Mutating a helical minibinder against a DUF3486 family protein

The starting design is a 65-residue minibinder, built as two helices joined by a loop, and it has no dependable placement on its target, a DUF3486 family protein from Planctomycetota. Every structure and outcome described here is computed, and none has been measured.

The target sequence is: MSPDDTKKRIVNEIKARAYDDKYIDRNEEREIVRIAIELGVTVESALVALGQVCDEFSYVLESRILKQIEDQLATAAANDGKIDQQEFDLIFGNVKRAAQGKKTDRELKKMVVQVMESTGNNKVRTGWFSDWYSSLKRDLGV

The starting binder is: NEENMTEKQLEIALAQLHAAIDRLADKEIRAGGPDPETDEEIERLARRRLRVLRTLKEKRRARAA

Computed backbone of the complex, before any changes:
């Protein structure tokens, strides 16, 4: 298969997965990368191509959102290792902007909580009359 | 350096960061979607905003103690 044919195949796989909602989740990204590797493309080249296609066609790439969440959580937790509710709300607002209306508020809050739990940035500062984080997790089913 | 700023300076910086992020987000909407350079700048400003907010809260807490 020629390099041009390989590129067209990868672009078509990206477009097929983004067709309905212009959003590529982690599972779709993994499948696109797997297909590219089967066609003889490196992981790095496949990820660059994916990013370029998403930029060109205005597709939202979930892994970029997840990276932003991780970096912002690390920033918020830098001094005392704790996240307060106002910081969570700011991170959620940035995530909502980046998602461009393609995910619900509930889905996006769930993404932030999941990254908090998976990275260990899940220690929170609470008010004396409220445990906002436990309530949030209960509401989200996490 | 946020730690060297007064509460008033931090409040002004917070408002300026909110406005700057809003302007860049509007630029992306008008352009029809994400732009890598704009996204990088928004991300830098968003992290600065988190630092400014944290520092402001710490100074307010120390004053009230």
């Amino acid at each position: 298969m020629s390099p041009d044919d390989t590129k067209k195949r990868i672009v078509n796989e990206i477009k097929a997965r983004a067709y309905d909602d212009k959003y590529i989740d982690r599972n779709e990204e993994r499948e696109i990368v797997r297909i590219a590797i089967e066609l003889g493309v490196t992981v790095e080249s496949a990820l660059v191509a994916l990013g370029q296609v998403c930029d060109e066609f205005s597709y939202v790439l979930e892994s970029r959102i997840l990276k932003q969440i991780e970096d912002q959580l690390a920033t918020a937790a830098a001094n005392d290792g704790k996240i307060d509710q106002q910081e969570f709300d700011l991170i959620f607002g940035n995530v909502k902007r980046a998602a461009q209306g393609k995910k619900t508020d509930r889905e996006l809050k769930k993404m932030v909580v999941q990254v908090m739990e998976s990275t260990g940035n899940n220690k929170v500062r609470t008010g004396w009359f409220s445990d906002w984080y436990s309530s949030l997790k209960r509401d989200l089913g996490v | 350096n946020e730690e060297n700023m007064t509460e008033k300076q931090l409040e002004i910086a917070l408002a300026q960061l909110h406005a700057a992020i809003d302007r860049l987000a509007d630029k992306e909407i008008r352009a029809g979607g994400p732009d890598p350079e704009t996204d990088e700048e928004i991300e830098r400003l968003a992290r600065r905003r988190l630092r400014v907010l944290r520092t402001l809260k710490e100074k307010r807490r120390a004053r009230a103690a």

Each trial makes a mutation in the template, meaning the best design so far, and is judged against it.

Trial 1 is E28->W, which replaces an acid in the binder's first helix with a large aromatic ring. With the template unplaced, E28 has no partner we can name. The variant ranks worse. Its placement is also uncertain, so contacts cannot tell us why.

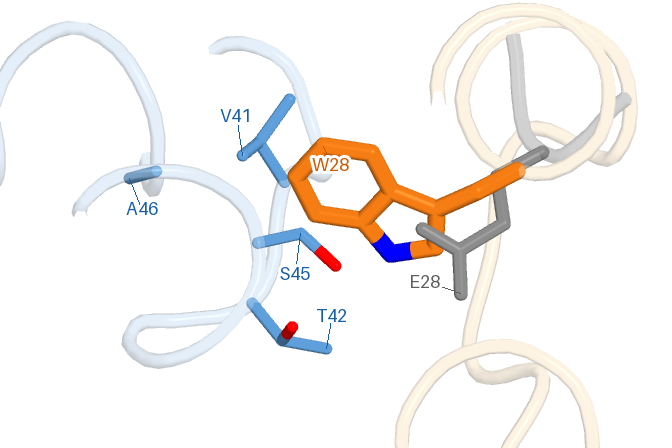
E28->W near target V41, T42, S45 and A46, with the old binder laid onto the new pose; in the close-ups the old side chain is gray, the new one orange and target residues blue. The close-ups each come from a single predicted structure, whose polar contacts are dashed; some don't hold up in repeat predictions, and the text doesn't count them.

Trial 2 moves to the second helix with K57->Y, exchanging a lysine with no established contacts for a neutral aromatic. This scores below the template. The binder still has no settled position, and the cause remains open.

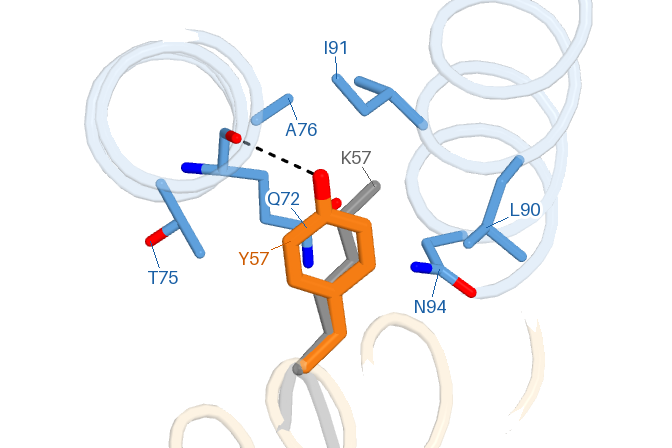
K57->Y with target Q72, T75, A76, L90, I91 and N94, the old binder laid onto the new pose.

Trial 3, E43->K, reverses a charge in the second helix, again at a residue with no known partner. Predicted affinity is lower. Neither version docks convincingly, so I would not read an interaction into the difference.

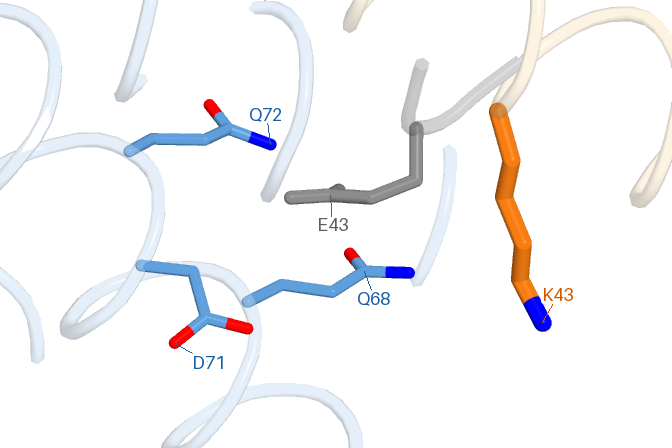
E43->K with target Q68, D71 and Q72.

Trial 4 is L53->Y, putting a ring and a hydroxyl in place of a second-helix leucine whose contacts are likewise undefined. The mutation is predicted to be highly advantageous, and it becomes the template. The binder now has a well-defined pose, with Y53 lying against target D84, Q86 and E87 and hydrogen bonding to D84. Tyrosine probably suits this polar, acidic patch because it offers both a flat packing surface and a hydrogen bond donor, which leucine lacks.

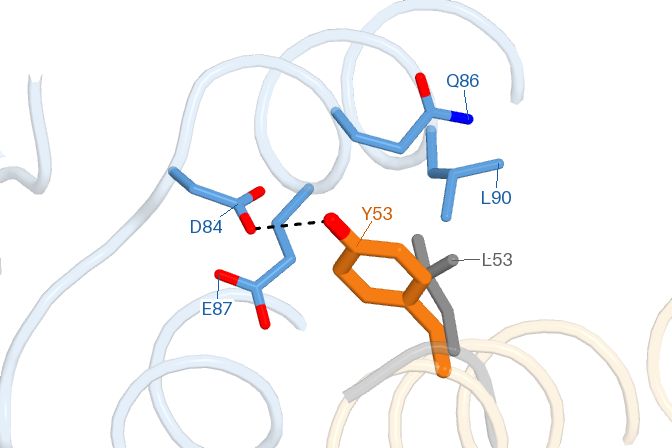
L53->Y with target D84, Q86, E87 and L90.

Trial 5, A25->S, adds a hydroxyl to a first-helix alanine that rests against target R97. The change is predicted to be tolerated, with essentially no shift in rank, and the template stays. Serine makes the same contact, suggesting that either small side chain fits and that the hydroxyl adds little.

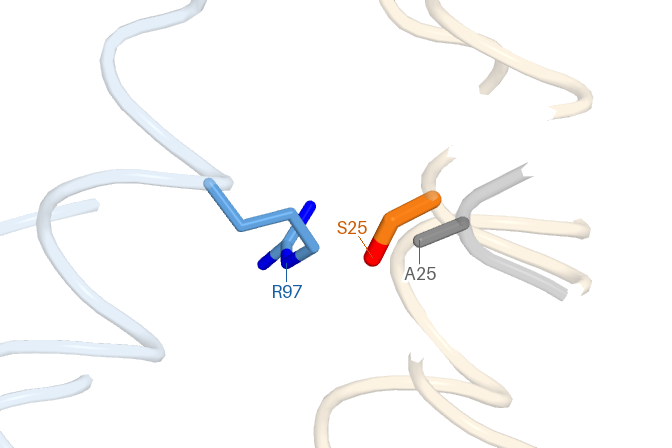
A25->S beside target R97.

Trial 6 is R49->G, removing a second-helix side chain that leans on target L90. The variant scores far below the template and can no longer be placed reliably. The hydrocarbon stem of arginine probably covers the leucine usefully. Glycine also tends to destabilize helices, however, and this trial cannot separate the two effects.

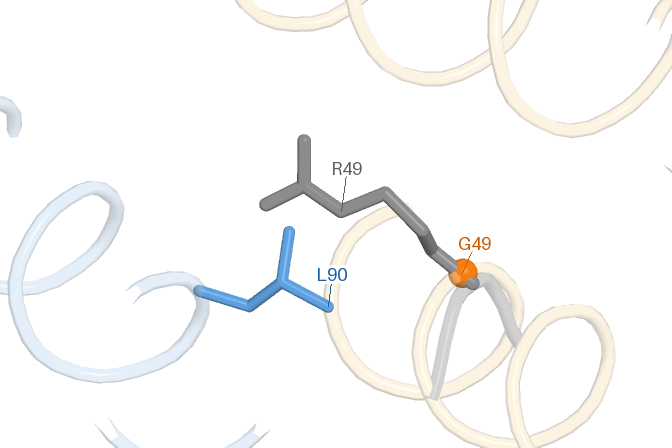
R49->G beside target L90.

Trial 7 returns to E43->K, now with Y53 present. In this template E43 sits against target Q68 and hydrogen bonds to target Q72 and N94. Predicted affinity is much lower, and the defined pose disappears. Lysine cannot accept hydrogen bonds from those amides as glutamate can, and it may bring positive charge uncomfortably near target R97.

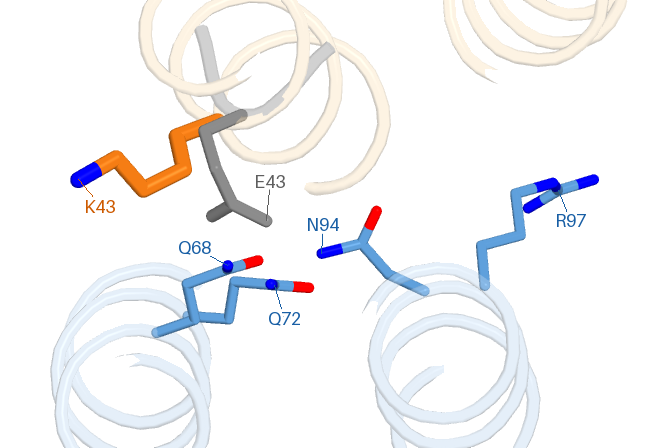
E43->K with target Q68, Q72, N94 and R97.

Trial 8 is E28->R, at a first-helix glutamate that now forms a salt bridge with target R97. It is predicted to be severely damaging. The binder loses its settled placement, plausibly because an attractive charge pair has become two arginines that repel.

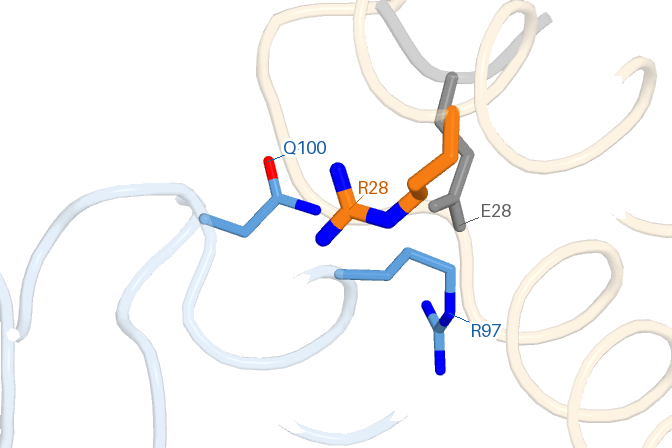
E28->R with target R97 and Q100, the variant laid onto the earlier design's pose.

Trial 9, E28->L, puts a neutral, hydrophobic side chain at the same salt bridge to target R97. This ranks far worse, again without a trustworthy pose. Leucine introduces no repulsion, so losing the acid appears to be costly in itself. Tryptophan was also unfavorable here, though in an undocked template.

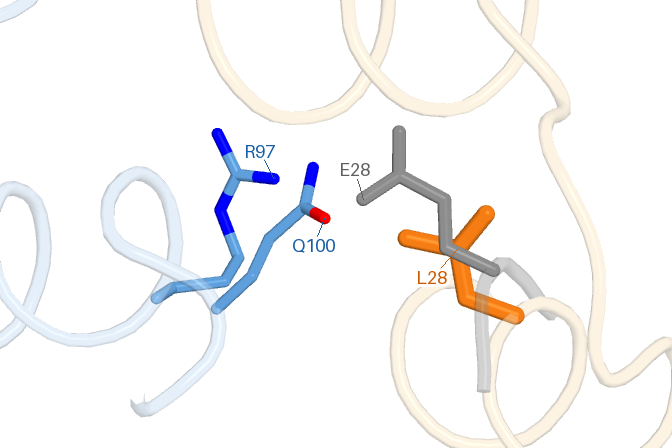
E28->L with target R97 and Q100.

Trial 10 is K57->E. In the template, this second-helix lysine makes salt bridges with target D84 and E87. The reversal is expected to reduce affinity sharply, and the docking becomes uncertain. The likely reason is that a carboxylate now faces the very acids that the lysine complemented.

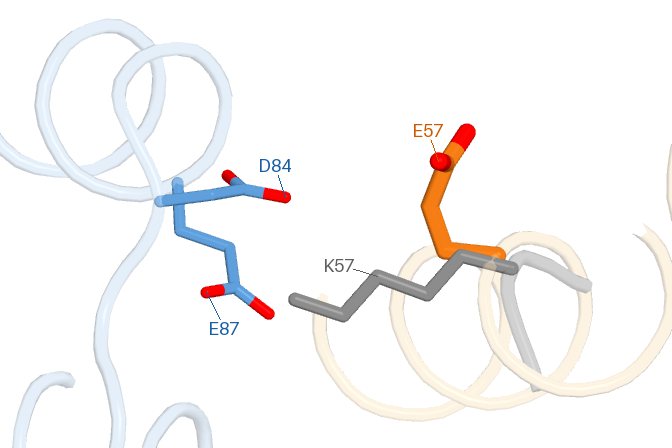
K57->E with target D84 and E87, the variant laid onto the earlier design's pose.

Trial 11, I29->K, changes a first-helix isoleucine that has no consistent contact with the target. The variant scores above the template and replaces it, so K29 is carried forward with Y53. The lysine finds no regular partner either, and contacts do not explain the gain. An exposed position may simply favor a polar residue, or the added positive charge may help at a distance.

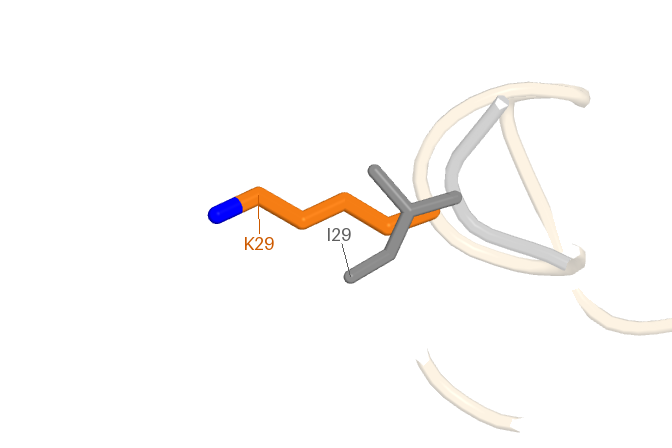
I29->K, with no target residue close enough to be drawn.

Trial 12 is H18->T, at another first-helix position with no lasting target contact. It ranks about level with the template and is not kept. Threonine also stays clear of the target, which fits the indifference. Elsewhere in this model, binder E43 comes close to the like charge of target D71.

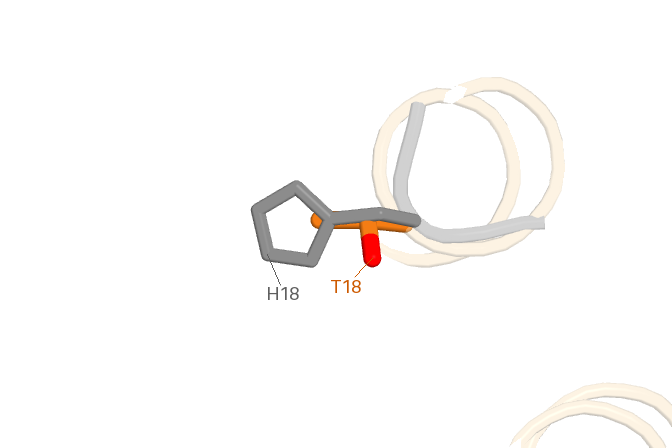
H18->T, with no target residue near enough to show.

Trial 13 is E43->N, replacing the acid with a shorter, neutral amide. In the current template E43 contacts target Q68, hydrogen bonds to Q72 and N94, and also forms a salt bridge with R97. The mutation is expected to enhance affinity, and N43 joins Y53 and K29 in the template. Yet asparagine only grazes target Q68 and Q72, so the contacts give no direct explanation. Perhaps burying a charge not far from target D71 cost more than the glutamate's bonds repaid. That would fit the poor showing of lysine, which is also long and charged, but it is an inference.

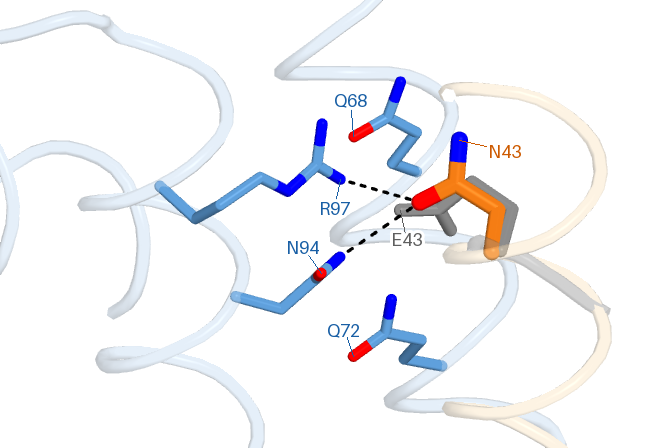
E43->N with target Q68, Q72, N94 and R97.

Trial 14, G33->L, adds a side chain in the binder's loop, where the glycine brushes target S58 and Q100. Predicted affinity is lower, and the template stands. Leucine makes no persistent contact in return. Glycine can adopt backbone angles that are difficult for other residues, and the turn may depend on that freedom.

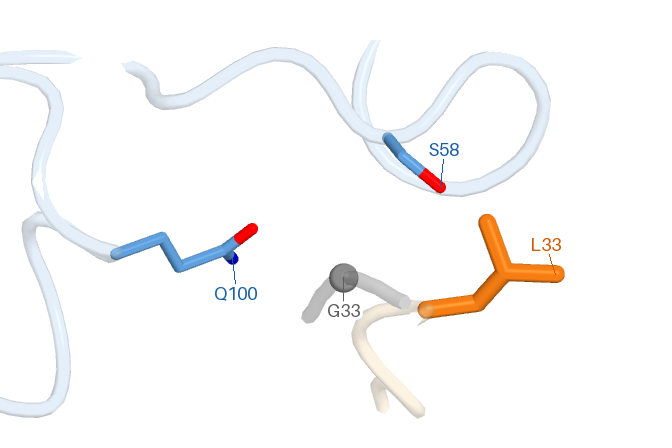
G33->L with target S58 and Q100.

Trial 15 is K57->R. The lysine at this stage pairs with target D84 and lies near the positive charge of target R125. Arginine is predicted to be tolerated, with no real gain, so lysine stays. R57 bridges to both D84 and E87 while remaining close to R125. Meanwhile binder R54 gives up its salt bridge to target D80 and its hydrogen bonds to the backbone of A76 and K82, taking up the backbone of T75 and a contact with N79. These shifts may offset one another. Beside the tyrosine and glutamate variants, this suggests that positive charge is what matters at binder position 57.

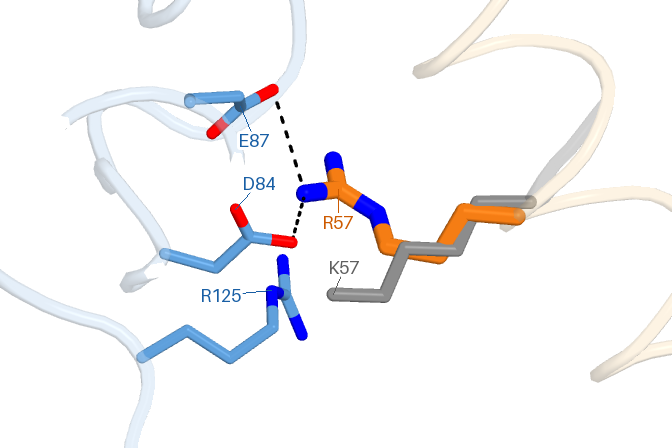
K57->R with target D84, E87 and R125.

Trial 16, R61->W, replaces an arginine near the end of the second helix that sits close to the like-charged target R125. Predicted affinity is about unchanged, and the template is retained. Tryptophan finds no stable partner, and binder K57 is no longer close to R125 either. Since relieving these apparent repulsions earns nothing, they are probably weak at this edge of the interface.

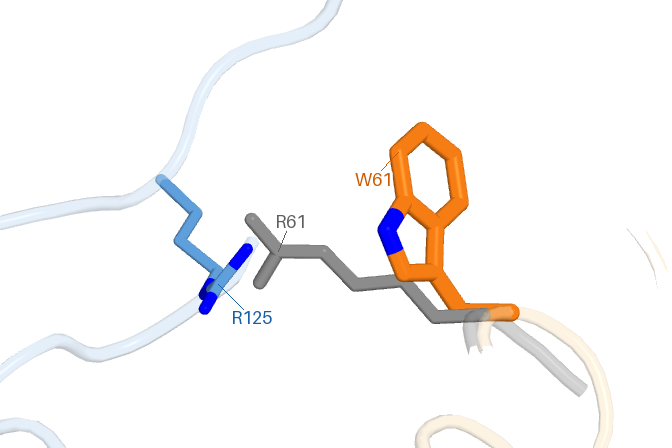
R61->W beside target R125.

Trial 17 is N43->T, putting a small, branched side chain in place of the asparagine that lightly touches target Q68 and Q72. It ranks far worse. Threonine settles against Q68, binder A46 meets target N94, and binder K57 gains a salt bridge to target E87. However, binder L50 leaves target T75, and binder R54 loses its links to target D80 and the A76 backbone. Branching next to the backbone may disturb how the helix sits, although R54 lost those same links without penalty in trial 15, so they are an incomplete explanation. Being small and neutral is evidently not enough here.

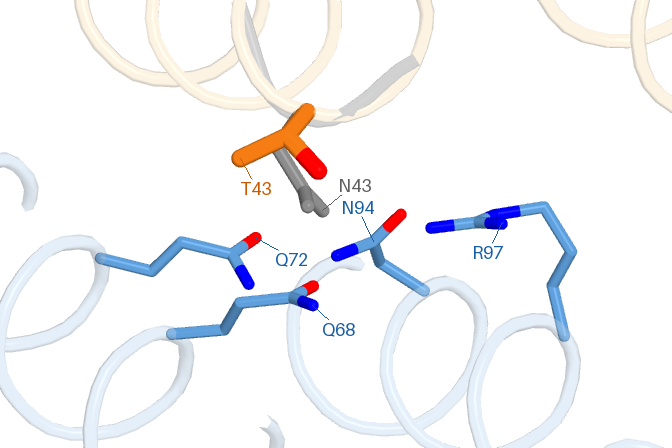
N43->T with target Q68, Q72, N94 and R97.

Trial 18, P34->L, changes a loop proline that nestles against target S58, V60 and Q100. It scores about the same as the template and is not adopted. Leucine keeps only the Q100 contact. Farther away, binder R54 touches target N79, binder K57 lies against target D84 and bridges to E87, and binder L50 parts from target T75. The interface seems able to absorb these adjustments, and the proline appears dispensable.

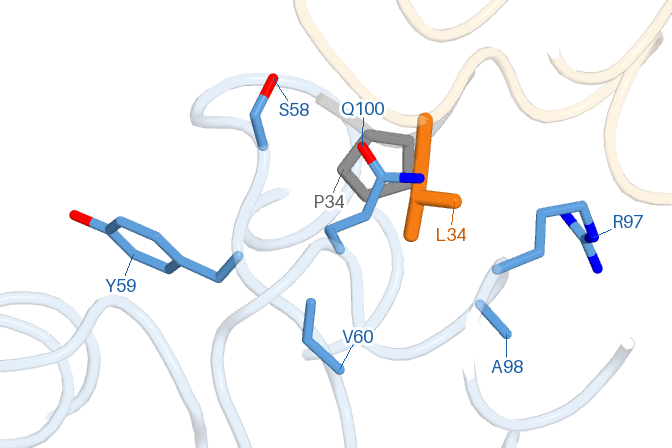
P34->L with target S58, Y59, V60, R97, A98 and Q100.

The best design overall is the one from trial 13, carrying I29->K, E43->N and L53->Y. It ranks far better than the start, and its interface is predicted with confidence.

Its sequence is: NEENMTEKQLEIALAQLHAAIDRLADKEKRAGGPDPETDEEINRLARRRLRVYRTLKEKRRARAA

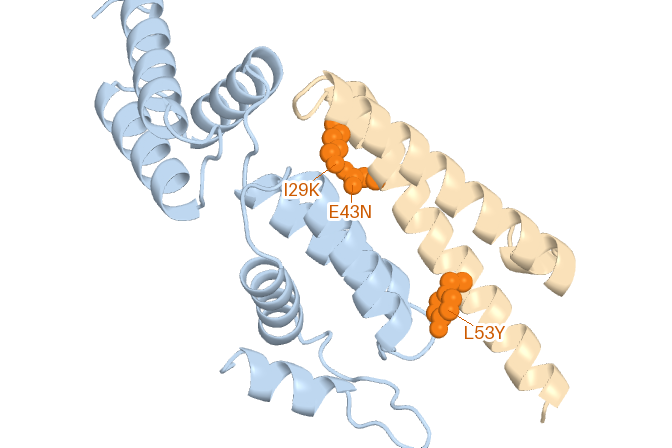
The whole final complex, with the target pale blue, the binder pale orange and the side chains that differ from the start as orange spheres.

For this target, the predictions favor a binder whose second helix lies across a small hydrophobic patch and presents positive charges to the acids beside it. Binder L50 occupies that patch, touching target L90 and I91 along with Q72, T75 and E87. It is flanked by binder R49 on target L90, R47 on D71 and R51 on T75. Tyrosine at binder position 53, packing and hydrogen bonding at target D84, is the change that establishes the pose. Binder position 57 favors lysine or arginine facing target D84 and E87, while binder R54 reaches target D80, E87 and the backbone of A76 and K82, and binder E58 pairs with target R125. The roles of binder R47, L50, R51, R54 and E58 come from the model alone, since none was mutated.

Around target R97 the preferred charge is negative. Binder E28 and D39 form salt bridges with it, and binder A25 and I42 lie against it, though D39 and I42 are also untested. Of the residues tried, the predictions favor glutamate at binder position 28, alanine or serine at 25, asparagine at 43, lysine at the non-contacting 29 and glycine at 33, with some latitude at 18, 34 and 61. They argue against removing the acid at binder position 28, placing an acid at 57, cutting 49 back to glycine, putting leucine in the turn at 33, or using lysine or threonine at 43.